# Reading a Nanobody Interface: Acidic and Backbone Contacts on a Loop-and-Helix Surface

## The surface and the starting contacts

The surface covered here is a place where a loop meets the end of a helix. The loop offers small residues and exposed backbone, while the helix end presents a glutamate and an arginine, with a lysine just beyond. It belongs to a putative metal-binding protein from Cytophagales, and the binder is a nanobody. All structures and effects described here are computed by a structure prediction model; none has been tested by experiment.

Target sequence: MENTVHVHEVIFMIGDQKGGHYNNASLIEDIKGKWGAEVNFMACSGVPFPPQDVVPFLMERSKIVLDDNGNISLHPNMQICNGHEKH

Starting nanobody sequence: QVQLQESGGGLVQAGGSLRLSCAASGTSVSRMSVGWYRQAPGKERELVAGITTDGRKRYADSVKSRFTISRDNAKNTVYLQMNSLKPEDTAVYYCAAEVSEESGGDYWGQGTQVTVSS

Folding the sequences together gives this model.
């Protein structure tokens, strides 16, 4: 439980990418570099999942899209927190 | 438009039971990954129980074996059955969800108060 990160942090990581795109393999490598090889992720349910499940998770929720070469980008209409507003 | 509405809270004596409901509109609960959270005064909000779209469940250690999360697709509702309630369970309970195949953010209900008297 101690090494569990909210999956939205990966959305921020993808959005901060400059000049290139992650693919699944390079995203997993950077995830492990940032949070360690044993990191897990969670979202609203709190049920943890490993780095290899992050791309399927985000695609299923329309947070990211993949091009024909597997390059990852944020979904054009993606939102992280519905109904919340920054102060 | 996806909305979540909690209900079923109230005042109950210790050892009693309540069932909380998280009724969804604007989408099917079969597409939702849901967590129940609670927040007592002066404390941080904490996960109580969660259920994924494929039915995997998680419980906080403090409620394990006493609380049960479930989904009823016919009623479009996620439930939290709370048995053997203790005064320490007193809090506002919220449901939160992500929805499959939607680019919207997380959805939260407005909360329902649970008060457990000794």
């Amino acid at each position: 439980m101690e090494n569990t990160v909210h999956v939205h942090e990966v959305i921020f990581m993808i959005g901060d990418q400059k000049g290139g795109h992650y693919n699944n393999a390079s995203l997993i490598e950077d995830i492990k570099g940032k949070w360690g090889a044993e990191v897990n992720f969670m979202a609203c349910s709190g049920v943890p999942f490993p780095p290899q499940d992050v791309v399927p998770f985000l695609m299923e929720r329309s947070k990211i899209v993949l091009d024909d070469n597997g390059n990852i980008s944020l979904h054009p209409n993606m939102q992280i927190c519905n109904g919340h507003e920054k102060h | 438009q996806v909305q979540l509405q909690e209900s079923g809270g109230g005042l109950v004596q210790a050892g009693g039971s309540l069932r909380l409901s998280c009724a969804a509109s604007g989408t099917s609960v079969s597409r939702m990954s849901v967590g129940w959270y609670r927040q007592a005064p002066g404390k941080e909000r904490e996960l109580v129980a969660g259920i994924t779209t494929d039915g995997r469940k998680r419980y906080a250690d403090s409620v394990k074996s006493r609380f049960t999360i479930s989904r009823d697709n016919a009623k479009n509702t996620v439930y939290l059955q709370m048995n053997s309630l203790k005064p320490e369970d007193t809090a506002v309970y919220y449901c939160a969800a992500e929805v499959s195949e939607e680019s919207g953010g997380d959805y939260w209900g407005q909360g329902t108060q649970v008060t457990v008297s000794s």

Residues are numbered sequentially along each chain as shown, not by an antibody scheme.

In the starting design, the side chains of framework Tyr37 and CDR2 Arg58 hydrogen-bond to the target's backbone at Cys44 and Gly46. CDR2 also rests against target Val47. In CDR3, Glu98 reaches the backbone of Cys44 and lies against Arg61, Glu101 pairs backbone to backbone with target Glu60, and Gly104 uses its own backbone to bond with Lys63. This design is the first reference.

## CDR3 against the loop and helix end

Round 1 takes two mutations in CDR3, Ala96 to Ile and Gly105 to Trp. The double mutant vs. the reference: predicted weaker. The reference stays. Ala96 had rested on target Cys44, and Gly105 had only slight contact with Lys63 and Gln79. With both replaced, the model no longer places the nanobody with confidence, so there are no new contacts to compare. Two small residues becoming bulky ones may crowd the interface.

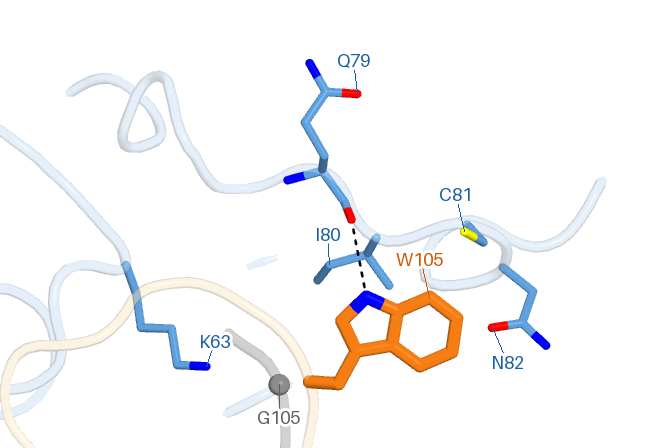
Gly105 to Trp, with the old side chain in gray, the new one in orange and target residues Lys63, Gln79, Ile80, Cys81 and Asn82 in blue. The close-ups each come from a single predicted structure, whose polar contacts are dashed; the text goes by what most predictions agree on, which may be fewer bonds.

Round 2 pairs Ser33 to Gly in CDR1 with Gly104 to Arg in CDR3. As a result of these mutations, predicted affinity holds, and the reference is kept. Position 33 keeps only light contact with target Cys44 and Ser45. Arg104 retains the backbone hydrogen bond to Lys63 and lays its side chain on Gln79, while Ser103 adds a backbone bond to Lys63. A positive side chain near a lysine may offset what the extra contacts offer.

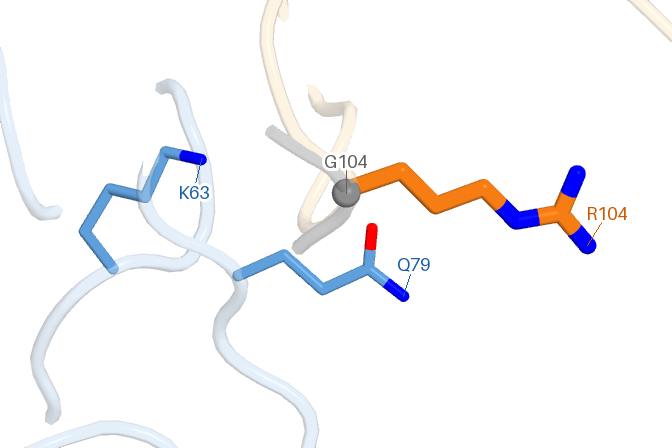
Gly104 to Arg, shown with target residues Lys63 and Gln79.

Round 3 changes two acids in CDR3, Glu98 to Asp and Asp106 to Glu. Within the nanobody, this pair of changes greatly increases its predicted affinity for the target, and both are carried forward. Asp98 keeps the hydrogen bond to the backbone of Cys44 and gains a salt bridge with Arg61. Asp106 had only rested on Cys44; Glu106 also contacts His8, hydrogen-bonds to it and forms a salt bridge with Lys63. The likely reason is better pairing of negative side chains with positive target residues, though the two mutations are not separated.

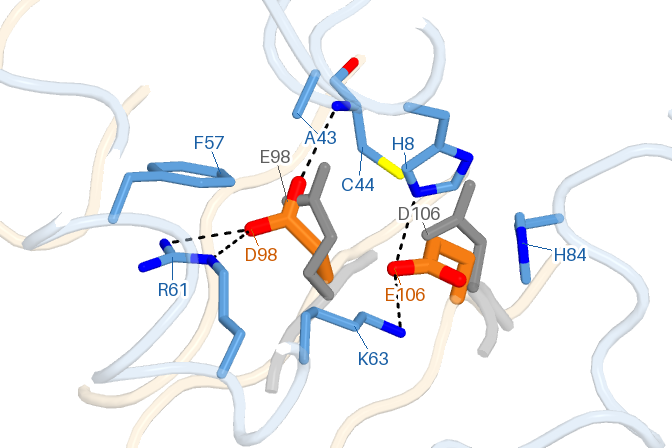
Glu98 to Asp and Asp106 to Glu, shown with target residues His8, Ala43, Cys44, Phe57, Arg61, Lys63 and His84.

## CDR2 and the middle of CDR3

Round 4 brings four mutations: Lys57 to Asn and Arg58 to Lys in CDR2, and Ser103 to Tyr and Gly104 to Tyr in CDR3. For this variant, predicted affinity for the target relative to the reference falls, so none is kept. Tyr103 gains contacts with target Ser62, His75 and Asn77, including a hydrogen bond to Asn77. Against that, Lys58 stays on Val47 but loses Arg58's hydrogen bond to the backbone of Gly46, and Glu106 gives up its salt bridge with Lys63 for a hydrogen bond to His6. Position 57 barely changes, and Tyr104 makes little contact. The lost polar contacts may outweigh the new aromatic ones.

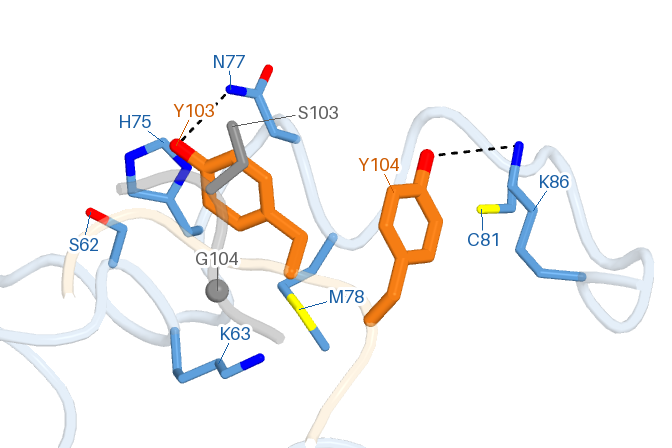
Ser103 to Tyr and Gly104 to Tyr, with the old binder laid onto the new pose and target residues Ser62, Lys63, His75, Asn77, Met78, Cys81 and Lys86 drawn.

Round 5 combines Thr53 to Glu in CDR2 with Ser100 to Lys in CDR3. Placed in the reference, the pair favorably shifts predicted binding to the target, and both mutations are carried forward. Thr53 had no steady partner; Glu53 forms a salt bridge with target Arg61, although it also lies near the like-charged Glu60. Lys100 rests on Glu60, as Ser100 did, but now brings a positive charge to it. Complementary charge is a plausible reason for the gain, even though Glu106 again swaps its contacts with His8 and Lys63 for a bond to His6.

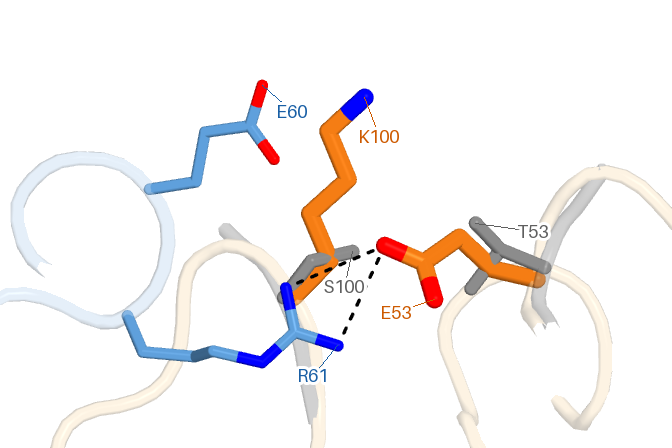
Ser100 to Lys and Thr53 to Glu, shown with target residues Glu60 and Arg61.

## Glycines and the Gly46 contact

Round 6 tests Gly35 to Asn in CDR1 and Gly104 to Thr in CDR3. With these mutations, predicted binding weakens sharply, and the reference stands. Gly35 had paired backbone to backbone with target Cys44, while Gly104 touched Lys63, Gln79 and Asn82 only lightly. The model finds no reliable placement for the variant. Asparagine's added side chain may not fit where Gly35 runs close to the target, but the threonine could also contribute.

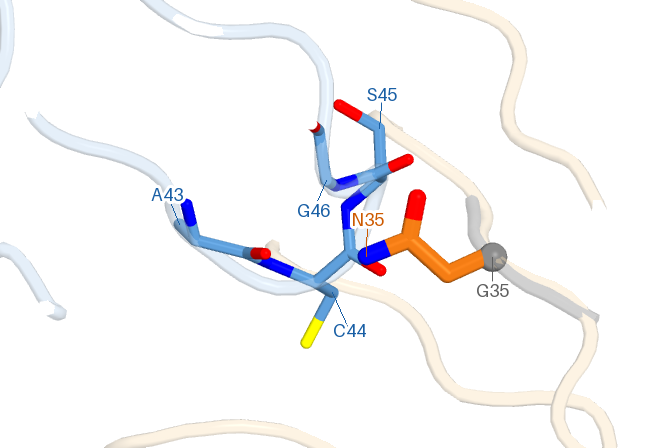
Gly35 to Asn, with the variant laid onto the earlier design's pose and target residues Ala43, Cys44, Ser45 and Gly46 drawn.

Round 7 joins Arg58 to Asn in CDR2 with Glu102 to Gly in CDR3. The double mutant vs. the reference: predicted equivalent. The reference is unchanged. Asn58 still hydrogen-bonds to the backbone of Gly46 and still touches Val47, so this smaller polar side chain appears able to stand in for arginine. Gly102 gains a backbone hydrogen bond to Ser62, and Glu106 regains its salt bridge with Lys63, while Tyr37 and Ala96 lose packing on Cys44.

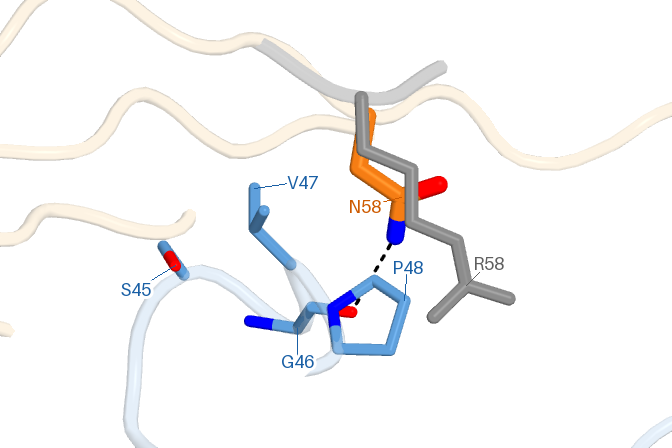
Arg58 to Asn, shown with target residues Ser45, Gly46, Val47 and Pro48.

Round 8 makes two CDR3 mutations, Val99 to Gln and Ser103 to Pro. As a result, predicted affinity holds, and neither mutation is adopted. Position 99 only grazes target Arg61 before and after. Ser103 had paired backbone to backbone with Gln79; Pro103 loses that bond and only brushes Ser62. Elsewhere, Glu106 recovers its contacts with His8 and Lys63, which may balance the loss.

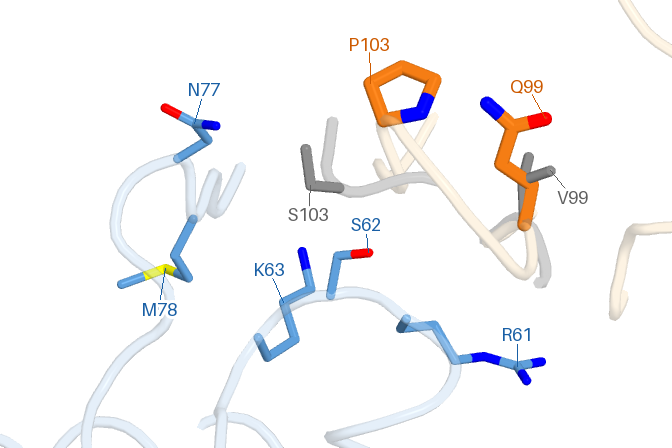
Ser103 to Pro and Val99 to Gln, shown with target residues Arg61, Ser62, Lys63, Asn77 and Met78.

Round 9 covers all three CDRs: Ser33 to Gln in CDR1, Thr52 to Ile and Arg58 to Val in CDR2, and Gly105 to Phe in CDR3. Within the nanobody, this set of changes greatly decreases its predicted affinity for the target, and the reference is retained. Phe105 gains contact with target His8, Ile11 and Met78, and Ile52 stays on Val47. Gln33, however, lacks the hydrogen bond Ser33 made to Ser45, and Val58 loses the one to the backbone of Gly46. Valine's side chain cannot form hydrogen bonds, which may account for part of the drop.

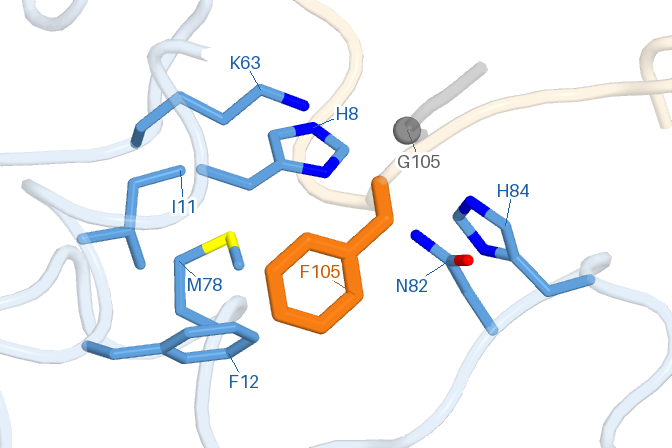
Gly105 to Phe, shown with target residues His8, Ile11, Phe12, Lys63, Met78, Asn82 and His84.

Round 10 brings together Ser33 to Gly in CDR1, Arg58 to Asn in CDR2, and Glu101 to Asn and Glu102 to Gly in CDR3. For this variant, predicted affinity for the target relative to the reference rises, and all four mutations are carried forward. Asn58 keeps the bond to the backbone of Gly46, Asn101 keeps the backbone pairing with Glu60, and Gly102 gains a backbone bond to Ser62. Glu106 again bonds to His8 and Lys63. Gly33 gives up the hydrogen bond to Ser45. Since the changes at 58 and 102 were level by themselves in round 7, the gain seems to depend on adding those at 33 and 101, though which matters is unresolved.

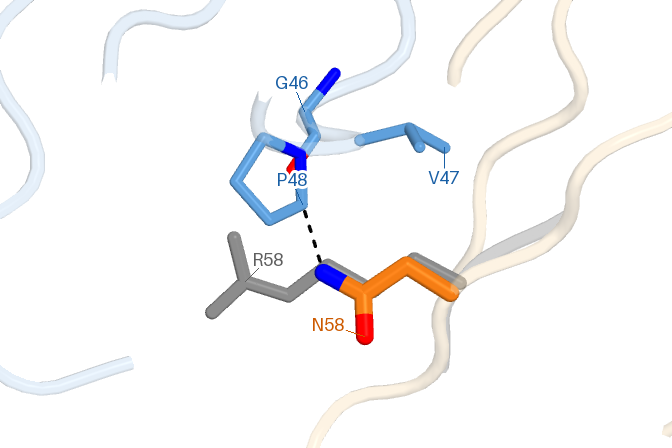
Arg58 to Asn, shown with target residues Gly46, Val47 and Pro48.

## The CDR3 tip and its supports

Round 11 tries Gly35 to Asp in CDR1, Asn58 to Ser in CDR2, and Val99 to Tyr and Gly102 to Pro in CDR3. Placed in the reference, the set unfavorably shifts predicted binding to the target by a large margin, and nothing is kept. The reference had Asn58 bonded to the backbone of Gly46 and Gly102 bonded through its backbone to Ser62. The variant has no dependable pose in which to trace either. As with asparagine in round 6, a larger polar residue at 35 may be hard to fit, but three other mutations share the result.

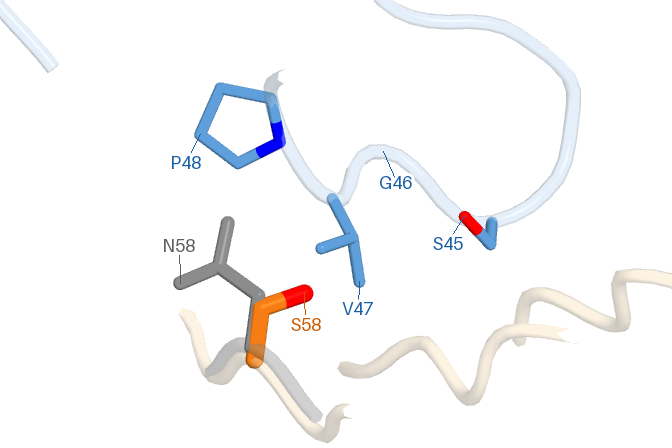
Asn58 to Ser, with the variant laid onto the earlier design's pose and target residues Ser45, Gly46, Val47 and Pro48 drawn.

Round 12 places tyrosine twice, Ile51 to Tyr in CDR2 and Lys100 to Tyr in CDR3. With these mutations, predicted binding weakens by a large margin, and the reference remains. Tyr51 touches target Ser45 as lightly as Ile51 did, and Tyr100 still rests on Glu60. Losing lysine's positive charge beside that glutamate may hurt, but the contacts alone do not explain so large a fall.

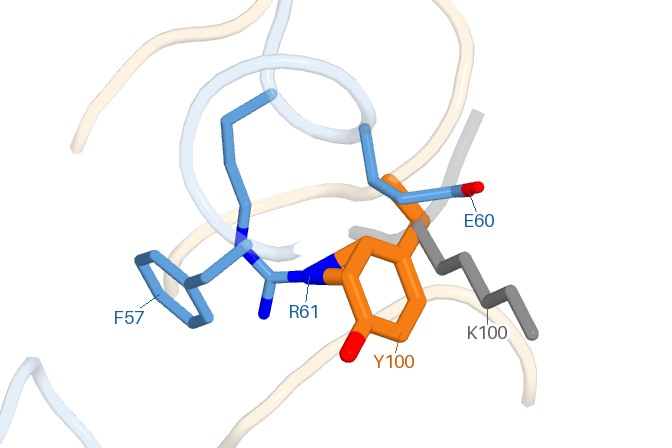
Lys100 to Tyr, shown with target residues Phe57, Glu60 and Arg61.

Round 13 alters four CDR3 positions: Ala96 to Ile, Asp98 to Glu, Lys100 to Tyr and Gly104 to Tyr. The quadruple mutant vs. the reference: predicted far weaker. The reference holds its place. Asp98 had bonded to the backbone of Cys44 and bridged to Arg61, and Lys100 had rested on Glu60; in the variant, the model cannot settle where the nanobody sits. Added bulk at Ala96 and Gly104 is one possible cause, but the mutations cannot be judged separately.

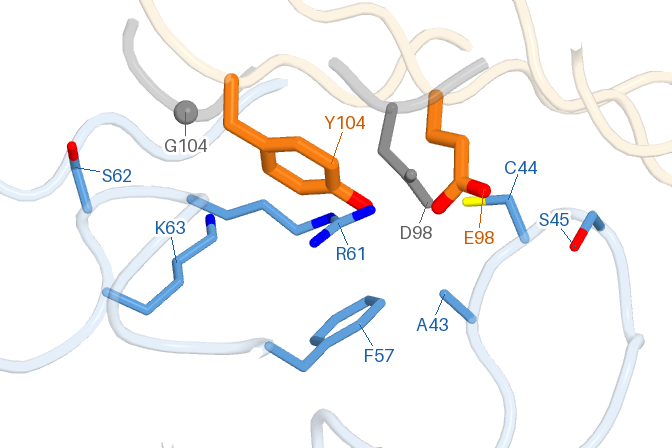
Gly104 to Tyr and Asp98 to Glu, shown with target residues Ala43, Cys44, Ser45, Phe57, Arg61, Ser62 and Lys63.

Round 14 combines Ile51 to Val in CDR2 with Asp98 to Ser, Asn101 to Ile and Gly104 to Thr in CDR3. As a result, predicted affinity decreases greatly, and the reference stays. The nanobody adopts a different pose. Ser98 has no lasting partner, whereas Asp98 had bonded to Cys44 and Arg61. Ile101 trades the backbone pairing with Glu60 for a backbone bond to Arg61 and contacts with Phe49, Asp53 and Phe57. Removing the negative charge that faced Arg61 may help loosen the original arrangement.

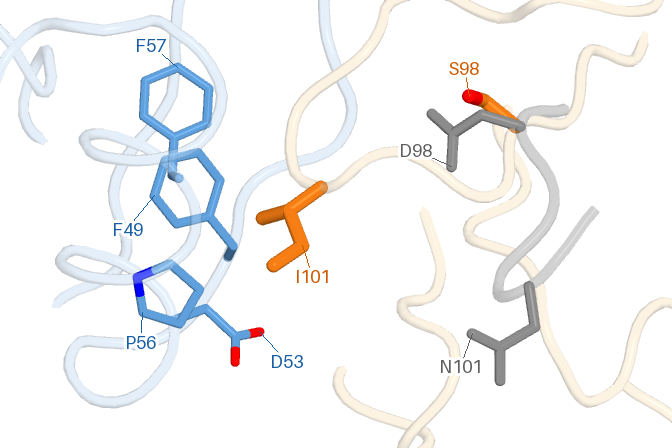
Asn101 to Ile and Asp98 to Ser, with the old binder laid onto the new pose and target residues Phe49, Asp53, Pro56 and Phe57 drawn.

Round 15 changes Val99 to Ile and Asn101 to Val, both in CDR3. Within the nanobody, the pair decreases its predicted affinity for the target, and the reference is kept. Ile99 remains a marginal neighbor of target Arg61. Val101 loses the backbone pairing with Glu60 and makes only faint contact there, and that lost hydrogen bond is the likeliest reason for the decline.

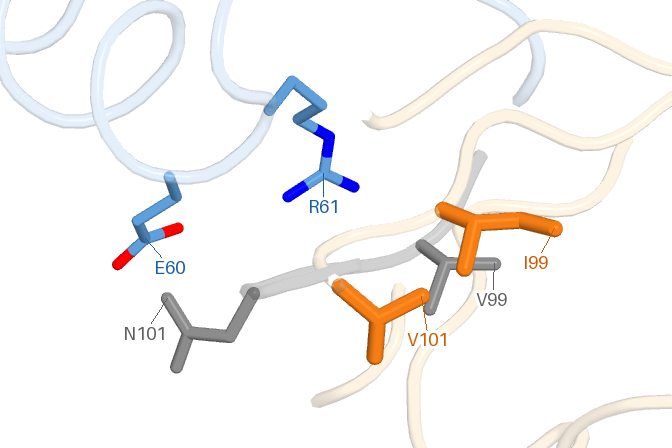
Asn101 to Val and Val99 to Ile, shown with target residues Glu60 and Arg61.

Round 16 sets Ala97 to Glu beside Glu106 to Ser, again in CDR3. For this variant, predicted affinity for the target relative to the reference falls steeply, and neither mutation is adopted. Ala97 had only grazed target Cys44, but Glu106 had bonded to His8 and bridged to Lys63. The model offers no trustworthy pose for the variant. Serine is short and uncharged, so it cannot replace the salt bridge, although the new glutamate at 97 may also disturb the fit.

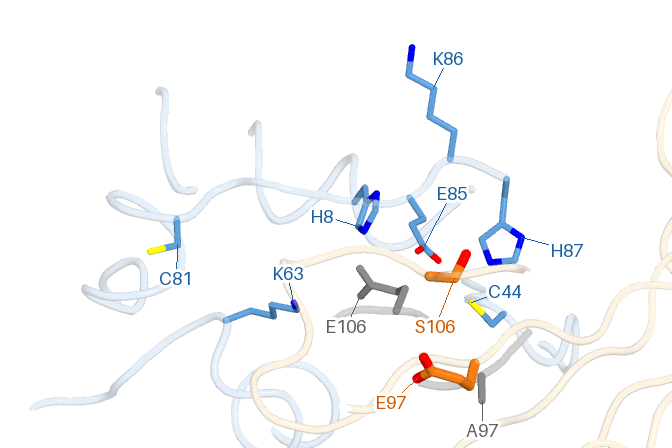
Glu106 to Ser and Ala97 to Glu, shown with target residues His8, Cys44, Lys63, Cys81, Glu85, Lys86 and His87.

## The assembled interface

The best design overall is the one from round 10, predicted to bind far more strongly than the starting nanobody. The model has moderate confidence in its interface.

Final nanobody sequence: QVQLQESGGGLVQAGGSLRLSCAASGTSVSRMGVGWYRQAPGKERELVAGITEDGRKNYADSVKSRFTISRDNAKNTVYLQMNSLKPEDTAVYYCAADVKNGSGGEYWGQGTQVTVSS

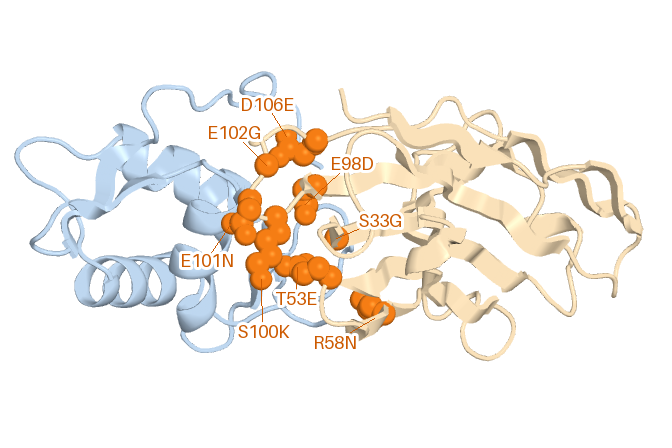
The whole final complex, with the target in pale blue, the binder in pale orange and the side chains that differ from the start as orange spheres.

## What this target wants from a binder

The predictions favor negative side chains facing the target's positive residues: aspartate at 98 for Arg61 and the Cys44 backbone, and glutamate at 106 for His8 and Lys63. Glutamate at 53 and lysine at 100 extend the charge pairing to Arg61 and Glu60, though they were gained together.

At 58, the predictions favor a side chain that can hydrogen-bond to the backbone of Gly46. Arginine and asparagine both do so, whereas lysine and valine lose the bond in weaker sets. At 101, glutamate and asparagine preserve the backbone pairing with Glu60; isoleucine and valine do not. Glycine at 102 allows a backbone bond to Ser62.

The predictions advise against bulk at Ala96 and Gly105, and against asparagine or aspartate at Gly35. Gly104 tolerates arginine in one level pair, but threonine and tyrosine appear there only in weaker sets. These cautions are provisional, because every such mutation was tested alongside others.